# Nanobody variants against a HicB-like antitoxin

The target is a bacterial protein containing a HicB-like antitoxin domain.

Target sequence: MKYEMIIYWSEDDQAFIVEVPDLPGCISDGATYEEAVRNAQEAMAAWIEVARELGREIPQPTTRLLSA

Starting nanobody, numbered sequentially along the chain: EVQLVESGGGVVQPGRSLRLSCAASGFSVSDYSMHWVRQAPGKGLEWIGNIDQDGSTDYNPSLKSLVTISRDDSTNTLYLQMNSLRAEDTAIYYCARLVEDPSEEYQVDGYQTSWGKGTLVTVSS

Predicted structure:
Amino acid sequence: MKYEMIIYWSEDDQAFIVEVPDLPGCISDGATYEEAVRNAQEAMAAWIEVARELGREIPQPTTRLLSA
Amino acid sequence: EVQLVESGGGVVQPGRSLRLSCAASGFSVSDYSMHWVRQAPGKGLEWIGNIDQDGSTDYNPSLKSLVTISRDDSTNTLYLQMNSLRAEDTAIYYCARLVEDPSEEYQVDGYQTSWGKGTLVTVSS
């Protein structure tokens, strides 16, 4: 499963924030782009596995179409 | 063999603090990335944070001022300290162990996890 990440700098947090739009409540940060992405990957894994154990539907990644 | 047991939940008044425990067996908590996730009634999941093998912590930026994750290697126990509790913090809290698949370093589907049954925290107004 390949989920989109939105990465942006937060002046308030002095960190890069990663939001995962398809996984509500899955938000992380990091001091660099690389750290933020790694932290987000761990957060996503934990989020998804708890969802599976609870029997919740796992949201499907948003599909982007480049052209037809 | 691998077990995670959360405890410390209960009914608390708003504004109070609470520390949750996650007792692990079958593995050492210092060997894995350990995580907390919560499920509020009728709402989605929220990732709270983790503590890595070297003791480094990362938190959900929405919660980082309210929570602290720690562990005690001698008792093999993971902790979640929560402060200034609010009604929206009412949830079942779960701890989870992540095991990274060495062949899928950057892929979510390369992780193996174990999780506990959860402990309920009710913040009663």
């Amino acid at each position: 499963m390949k989920y989109e990440m939105i990465i942006y700098w937060s002046e308030d947090d002095q960190a890069f924030i990663v939001e995962v739009p398809d996984l509500p409540g899955c938000i992380s940060d990091g001091a660099t782009y690389e750290e933020a992405v790694r932290n987000a990957q761990e957060a996503m894994a934990a989020w998804i596995e708890v969802a599976r154990e609870l029997g919740r539907e796992i949201p499907q990644p948003t599909t982007r179409l480049l052209s037809a | 063999e691998v077990q995670l047991v959360e405890s410390g939940g209960g009914v608390v008044q708003p504004g109070r603090s609470l520390r949750l425990s996650c007792a692990a067996s079958g593995f050492s908590v210092s060997d894995y990335s350990m995580h907390w996730v919560r499920q509020a009634p009728g709402k989605g999941l929220e990732w709270i944070g983790n503590i890595d093998q070297d003791g480094s912590t990362d938190y959900n930026p929405s919660l980082k001022s309210l929570v602290t994750i720690s562990r005690d290697d001698s008792t093999n126990t993971l902790y979640l300290q929560m402060n200034s509790l609010r009604a929206e913090d009412t949830a079942i809290y779960y701890c989870a162990r992540l095991v990274e698949d060495p062949s899928e370093e950057y892929q979510v589907d390369g992780y193996q996890t174990s999780w506990g049954k959860g402990t309920l925290v009710t913040v009663s107004s």

All structures and outcomes described here are computed, and none comes from a binding experiment.

## Asp58→Tyr + Gln107→Asp

Asp58→Tyr in CDR2 + Gln107→Asp in CDR3 is predicted to stabilize the complex relative to the starting design. Asp58 hydrogen-bonds to target Asn39 but lies near the like charge of target Asp29, whereas Tyr58 rests against target Glu35 and Asn39. Asp107 turns a hydrogen bond with target Lys2 into a salt bridge and also bonds to the backbone of target Met1. Better charge matching at either site may account for the gain. This variant becomes the current lead.

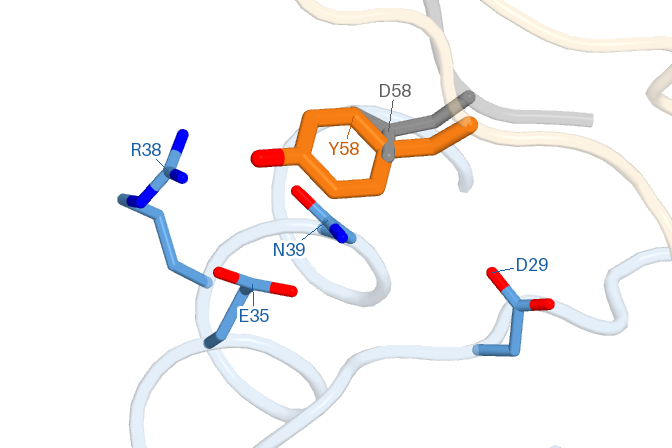
Asp58→Tyr, with the old side chain in gray, the new one in orange and target Asp29, Glu35, Arg38 and Asn39 in blue. Dashes in these pictures mark polar contacts in a single prediction; a bond that most other predictions lack is treated as absent in the text.

## Ser33→Arg + Tyr58→Met + Tyr111→His

Computed binding goes down sharply with Ser33→Arg + Tyr58→Met + Tyr111→His. In the current lead, CDR1 Ser33 hydrogen-bonds to target Glu42, Tyr58 covers target Glu35 and Asn39, and CDR3 Tyr111 lies across target Gln41, Glu42 and Ala45. The variant cannot be placed reliably on the target, so loss of the tyrosine packing is only a possible cause.

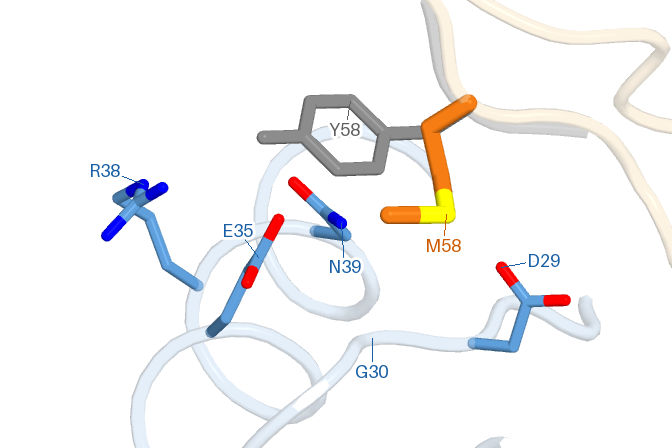
Tyr58→Met beside target Asp29, Gly30, Glu35, Arg38 and Asn39.

## Ser33→Arg + Thr113→Tyr

Ser33→Arg + Thr113→Tyr leaves the modelled interaction about as strong as before. Arg33 forms a salt bridge with target Glu42 and a hydrogen bond with Asn39, but approaches the target's positive Arg38. In CDR3, Thr113 touches target Glu49, while Tyr113 instead reaches Ala45, Ala46 and the Glu42 backbone. Binder His35 and Val37 lose packing contacts, so gains and losses may cancel. Neither change is kept.

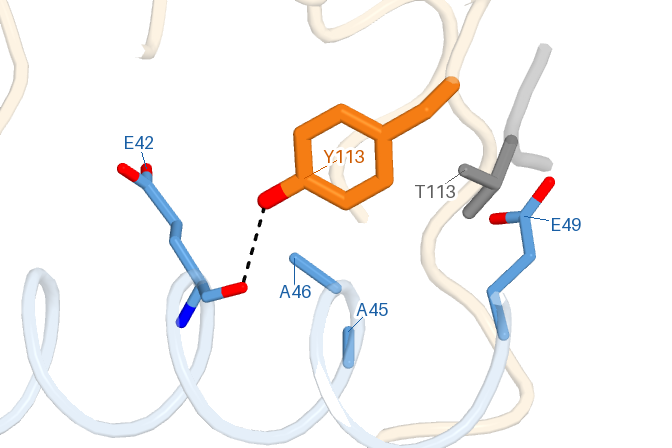
Thr113→Tyr with target Glu42, Ala45, Ala46 and Glu49.

## Glu100→Val + Ser103→Glu + Asp107→Ser

The modelled interaction gets weaker with Glu100→Val + Ser103→Glu + Asp107→Ser, all in CDR3. Positions 100 and 103 make no lasting target contact before or after. Ser107 gives up the salt bridge to target Lys2 and only grazes Met1. That loss may contribute, although the other changes could also affect the loop's shape.

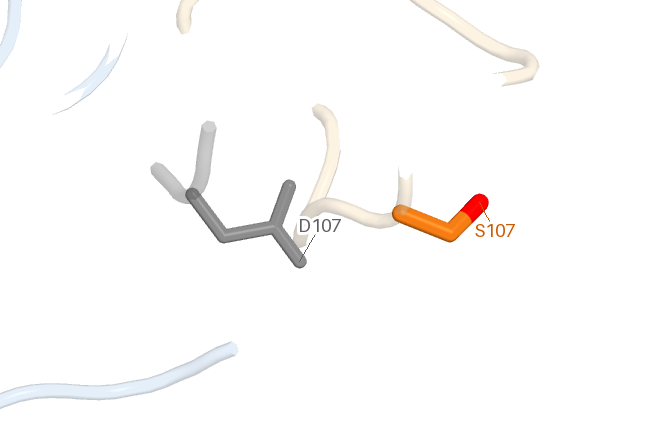
Asp107→Ser, with the old binder laid onto the new pose and no target residue near enough to draw.

## Leu98→Lys + Glu100→His + Asp107→Val

Leu98→Lys + Glu100→His + Asp107→Val is predicted to destabilize the complex severely. No dependable pose emerges, so the new contacts are unknown. In the current lead, CDR3 Leu98 sits against target Glu42 and Ala46, where a lysine might be costly to bury despite the nearby acid. Valine at 107 also cannot form a salt bridge with target Lys2.

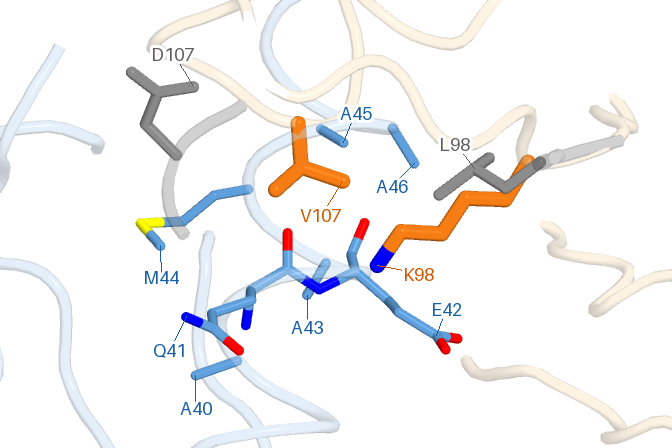
Leu98→Lys + Asp107→Val laid onto the earlier design's pose, with target residues Ala40 to Ala46.

## Val99→Glu + Asp107→Asn

Computed binding is essentially unchanged by Val99→Glu + Asp107→Asn, and the current lead stays. Neither residue at CDR3 position 99 engages the target steadily. Asn107 loses the salt bridge to target Lys2 and merely brushes Met1. This suggests that the bridge is dispensable, and that its loss alone may not explain the Ser107 variant.

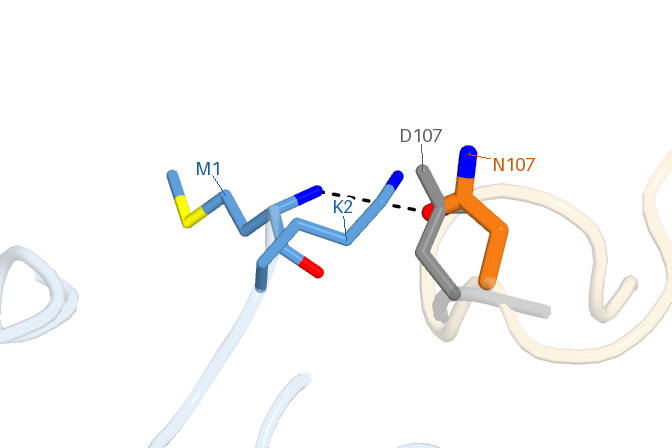
Asp107→Asn near target Met1 and Lys2.

## Ser33→Asp + Tyr58→Phe + Leu98→Tyr

With Ser33→Asp + Tyr58→Phe + Leu98→Tyr, the modelled interaction gets much weaker. The pose is too uncertain for contacts to be assigned. Asp33 would put an acid where serine bonds to target Glu42, Tyr98 could crowd the same helix, and Phe58 keeps its ring but lacks the hydroxyl. These effects cannot be separated.

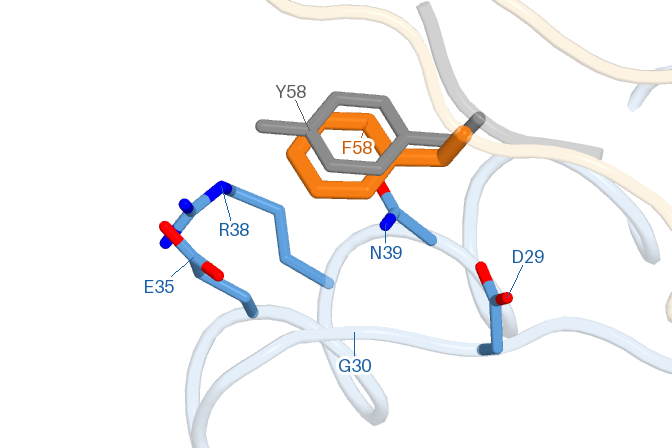
Tyr58→Phe among target Asp29, Gly30, Glu35, Arg38 and Asn39.

## Asp52→Lys + Tyr106→Phe + Gln112→Glu

Computed binding goes up sharply with Asp52→Lys + Tyr106→Phe + Gln112→Glu. In CDR2, Asp52 pairs with target Arg38 but sits close to the like charge of Glu42. Lys52 instead forms a salt bridge with target Glu42 and a hydrogen bond with Asn39, to which binder Asn50 now also bonds.

In CDR3, position 106 trades a glancing contact with target Gln41 for one with Lys2, and position 112 has no steady partner in either form. The charge reversal at 52 is therefore the likeliest cause, although it is not tested alone. All three changes enter the current lead.

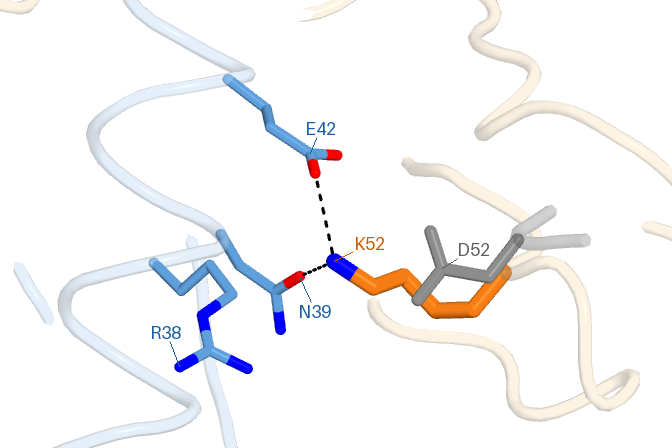
Asp52→Lys facing target Arg38, Asn39 and Glu42.

## Tyr58→His + Leu98→Ile

Tyr58→His + Leu98→Ile is predicted to destabilize the complex greatly. In the current lead, Tyr58 spans target Asp29, Gly30, Glu35 and Asn39 and hydrogen-bonds to Glu35. His58 retains most of this, losing Gly30 but adding a hydrogen bond to Asn39. Ile98 keeps the leucine's contact with target Glu42 and adds Ala45 and Ala46. The contacts do not explain so large a drop.

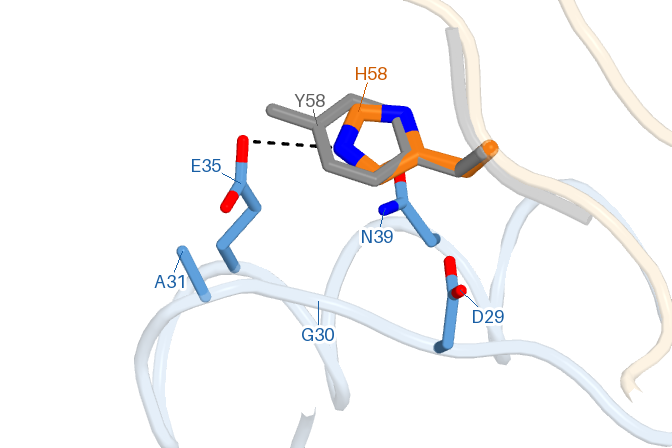
Tyr58→His with target Asp29, Gly30, Ala31, Glu35 and Asn39.

## Lys52→Glu + Tyr59→Trp

The CDR2 pair Lys52→Glu + Tyr59→Trp makes the modelled interaction weaker. Glu52 loses the lysine's bonds to target Asn39 and Glu42 and returns a negative charge to the vicinity of Glu42, a plausible source of repulsion. Trp59, like Tyr59, bonds to target Asp29 through its backbone, but the salt bridge from binder Lys64 to that aspartate disappears.

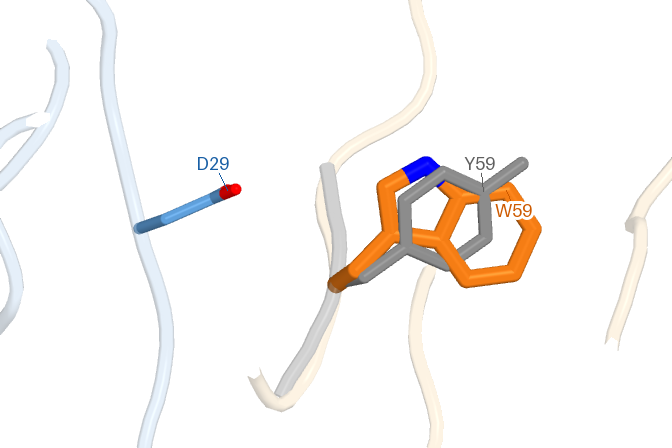
Tyr59→Trp next to target Asp29.

## Ser33→Asn + His35→Arg + Asp109→Val

Ser33→Asn + His35→Arg + Asp109→Val sends computed binding far down. In the current lead, Ser33 and His35 of CDR1 both hydrogen-bond to target Glu42, while CDR3 Asp109 only skims target Met1. The variant has no trustworthy pose. Arginine complements the glutamate's charge, but may be too long for the space that His35 occupies.

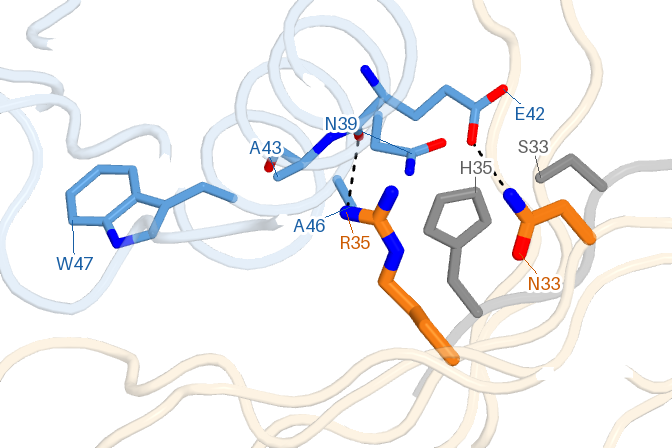
His35→Arg + Ser33→Asn laid onto the earlier design's pose, with target Asn39, Glu42, Ala43, Ala46 and Trp47.

## Val108→Met + Tyr111→Asn

The modelled interaction becomes far weaker with Val108→Met + Tyr111→Asn in CDR3. Val108 lies against target Met44 and Ile48, whereas the longer Met108 touches Ile48 and Arg52. Asn111 keeps none of the tyrosine's contacts with target Gln41, Glu42 and Ala45. Removing that broad ring from the helix surface probably matters, though the methionine may share the cost.

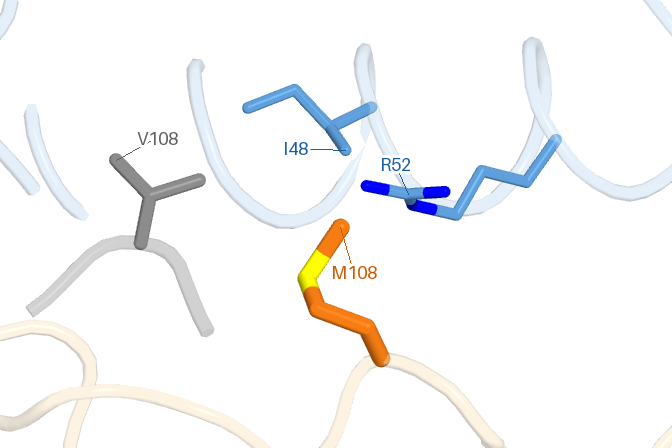
Val108→Met with target Ile48 and Arg52, the old binder laid onto the new pose.

## Leu98→Arg + Val108→Leu + Thr113→His

Leu98→Arg + Val108→Leu + Thr113→His is predicted to destabilize the complex substantially. The nanobody shifts on the target: position 98 moves from target Glu42 to Ala45, position 108 leaves Met44 and Ile48, and position 113 exchanges Glu49 for a faint contact with Glu53. Binder Asn50 also loses its hydrogen bonds to target Asn39 and Glu42. The larger side chains may not fit together in the original pose.

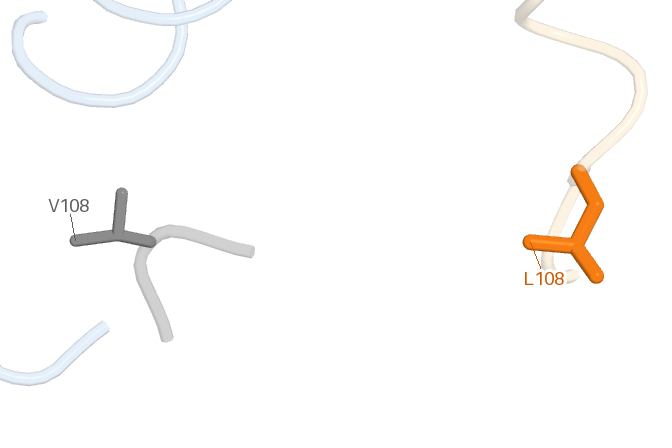
Val108→Leu, with the old binder superposed on the new pose and no target residue within drawing range.

## Asn50→Asp + Thr113→Ser

Computed binding holds roughly level with Asn50→Asp + Thr113→Ser. In CDR2, Asp50 loses the hydrogen bonds to target Asn39 and Glu42 and brings a like charge near the latter. Ser113 stays against target Glu49 and adds a hydrogen bond to it. That bond may compensate, or position 50 may simply tolerate an acid. The variant is not carried forward.

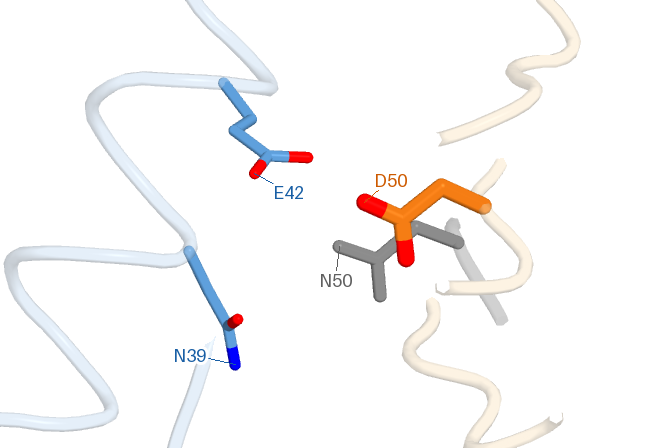
Asn50→Asp beside target Asn39 and Glu42.

## Lys52→Arg + Tyr58→Leu + Leu98→His

A much weaker modelled interaction follows Lys52→Arg + Tyr58→Leu + Leu98→His. Arg52 preserves the lysine's bonds to target Asn39 and Glu42, which points toward the other changes. Of the tyrosine's partners, Leu58 retains only target Asn39, and His98 leaves target Glu42 for a marginal contact with Ala45. Binder Ser33 and His35 also lose their hydrogen bonds to target Glu42, suggesting a wider disturbance.

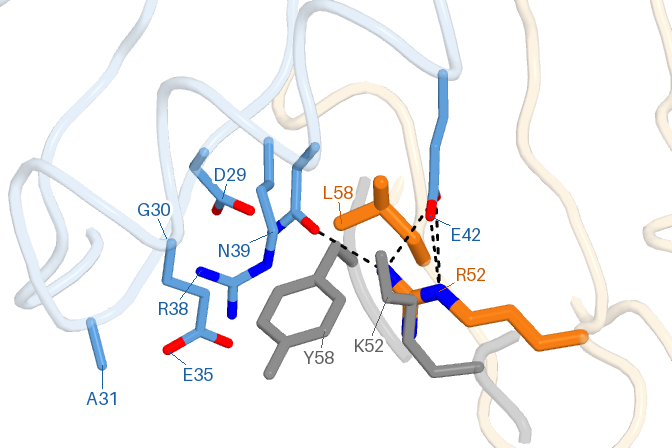
Tyr58→Leu + Lys52→Arg among target residues including Asp29, Glu35, Arg38, Asn39 and Glu42.

## Lys52→His + Phe106→Tyr

The modelled interaction gets stronger with Lys52→His + Phe106→Tyr. His52 replaces the salt bridge to target Glu42 with a hydrogen bond, keeps the bond to Asn39 and adds packing against Arg38. The restored Tyr106 makes only light contact with target Gln41. A compact, hydrogen-bonding ring may thus suit position 52 without needing a full positive charge. Both changes pass into the current lead.

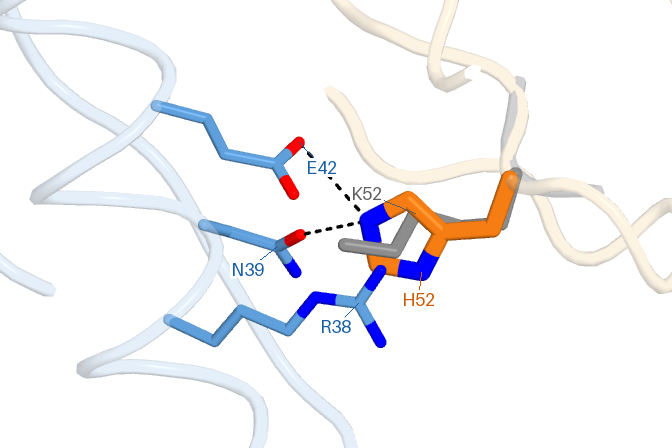
Lys52→His with target Arg38, Asn39 and Glu42.

## Tyr59→Trp + Tyr111→Trp

Computed binding goes down with Tyr59→Trp + Tyr111→Trp. Trp59 keeps the backbone bonds to target Asp29, but binder Lys64 loses its salt bridge there, as in the other Trp59 variant. Trp111 still covers target Gln41 and Glu42 but no longer Ala45. Binder His52 and Val108 lose contact with target Arg38 and Ile48, respectively. These losses appear to outweigh the new contacts, which include a salt bridge from binder Glu100 to target Arg38.

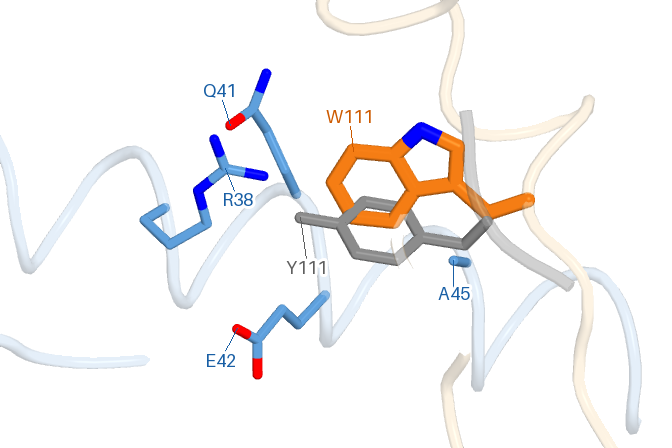
Tyr111→Trp against target Arg38, Gln41, Glu42 and Ala45.

## Asp52→His + Asp58→Tyr + Gln107→Asp + Gln112→Glu

The best design overall is the lead produced by Lys52→His + Phe106→Tyr. It differs from the start by Asp52→His + Asp58→Tyr + Gln107→Asp + Gln112→Glu. Its computed binding is far stronger than that of the starting design, and its interface is predicted with confidence.

Final sequence: EVQLVESGGGVVQPGRSLRLSCAASGFSVSDYSMHWVRQAPGKGLEWIGNIHQDGSTYYNPSLKSLVTISRDDSTNTLYLQMNSLRAEDTAIYYCARLVEDPSEEYDVDGYETSWGKGTLVTVSS

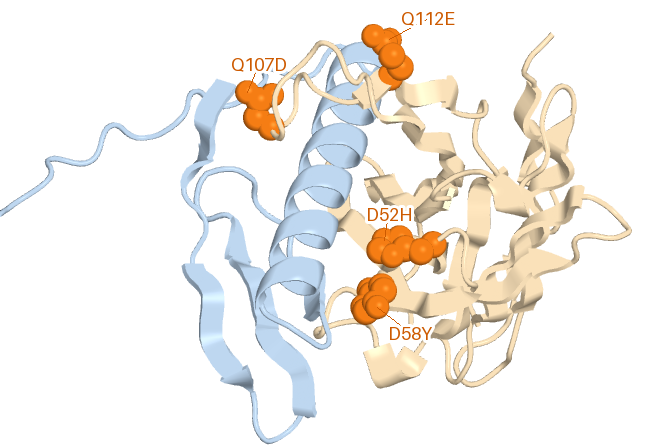
The whole final complex, with the target in pale blue, the binder in pale orange and side chains that differ from the start as orange spheres.

## What the predictions favor against this target

The predictions favor a cluster of hydrogen-bonding side chains around target Asn39 and Glu42, supplied by binder Ser33, His35, Asn50 and His52. At position 52, histidine or lysine appears preferable to an acid. On either side, tyrosine is favored at binder position 58, between target Asp29 and Asn39, and at 111, over target Gln41 to Ala45. Binder Leu98 and Val108 add modestly sized hydrophobic groups along the same helix.

The framework also carries much of the modelled interface, although no variant tests it. Binder Val37, Leu45 and Tyr94 meet target Val50, binder Trp47 and Pro61 cover target Ile27 and Ser28, and binder Lys64 pairs with target Asp29. Binder positions 50, 107 and 113 appear to allow some variation.

The predictions argue against replacing binder Leu98, Tyr58 or Tyr111, enlarging Val108, or placing arginine at 35 or tryptophan at 59. Every variant with such a change has lower computed binding, but each carries other changes too, so these individual preferences remain inferences.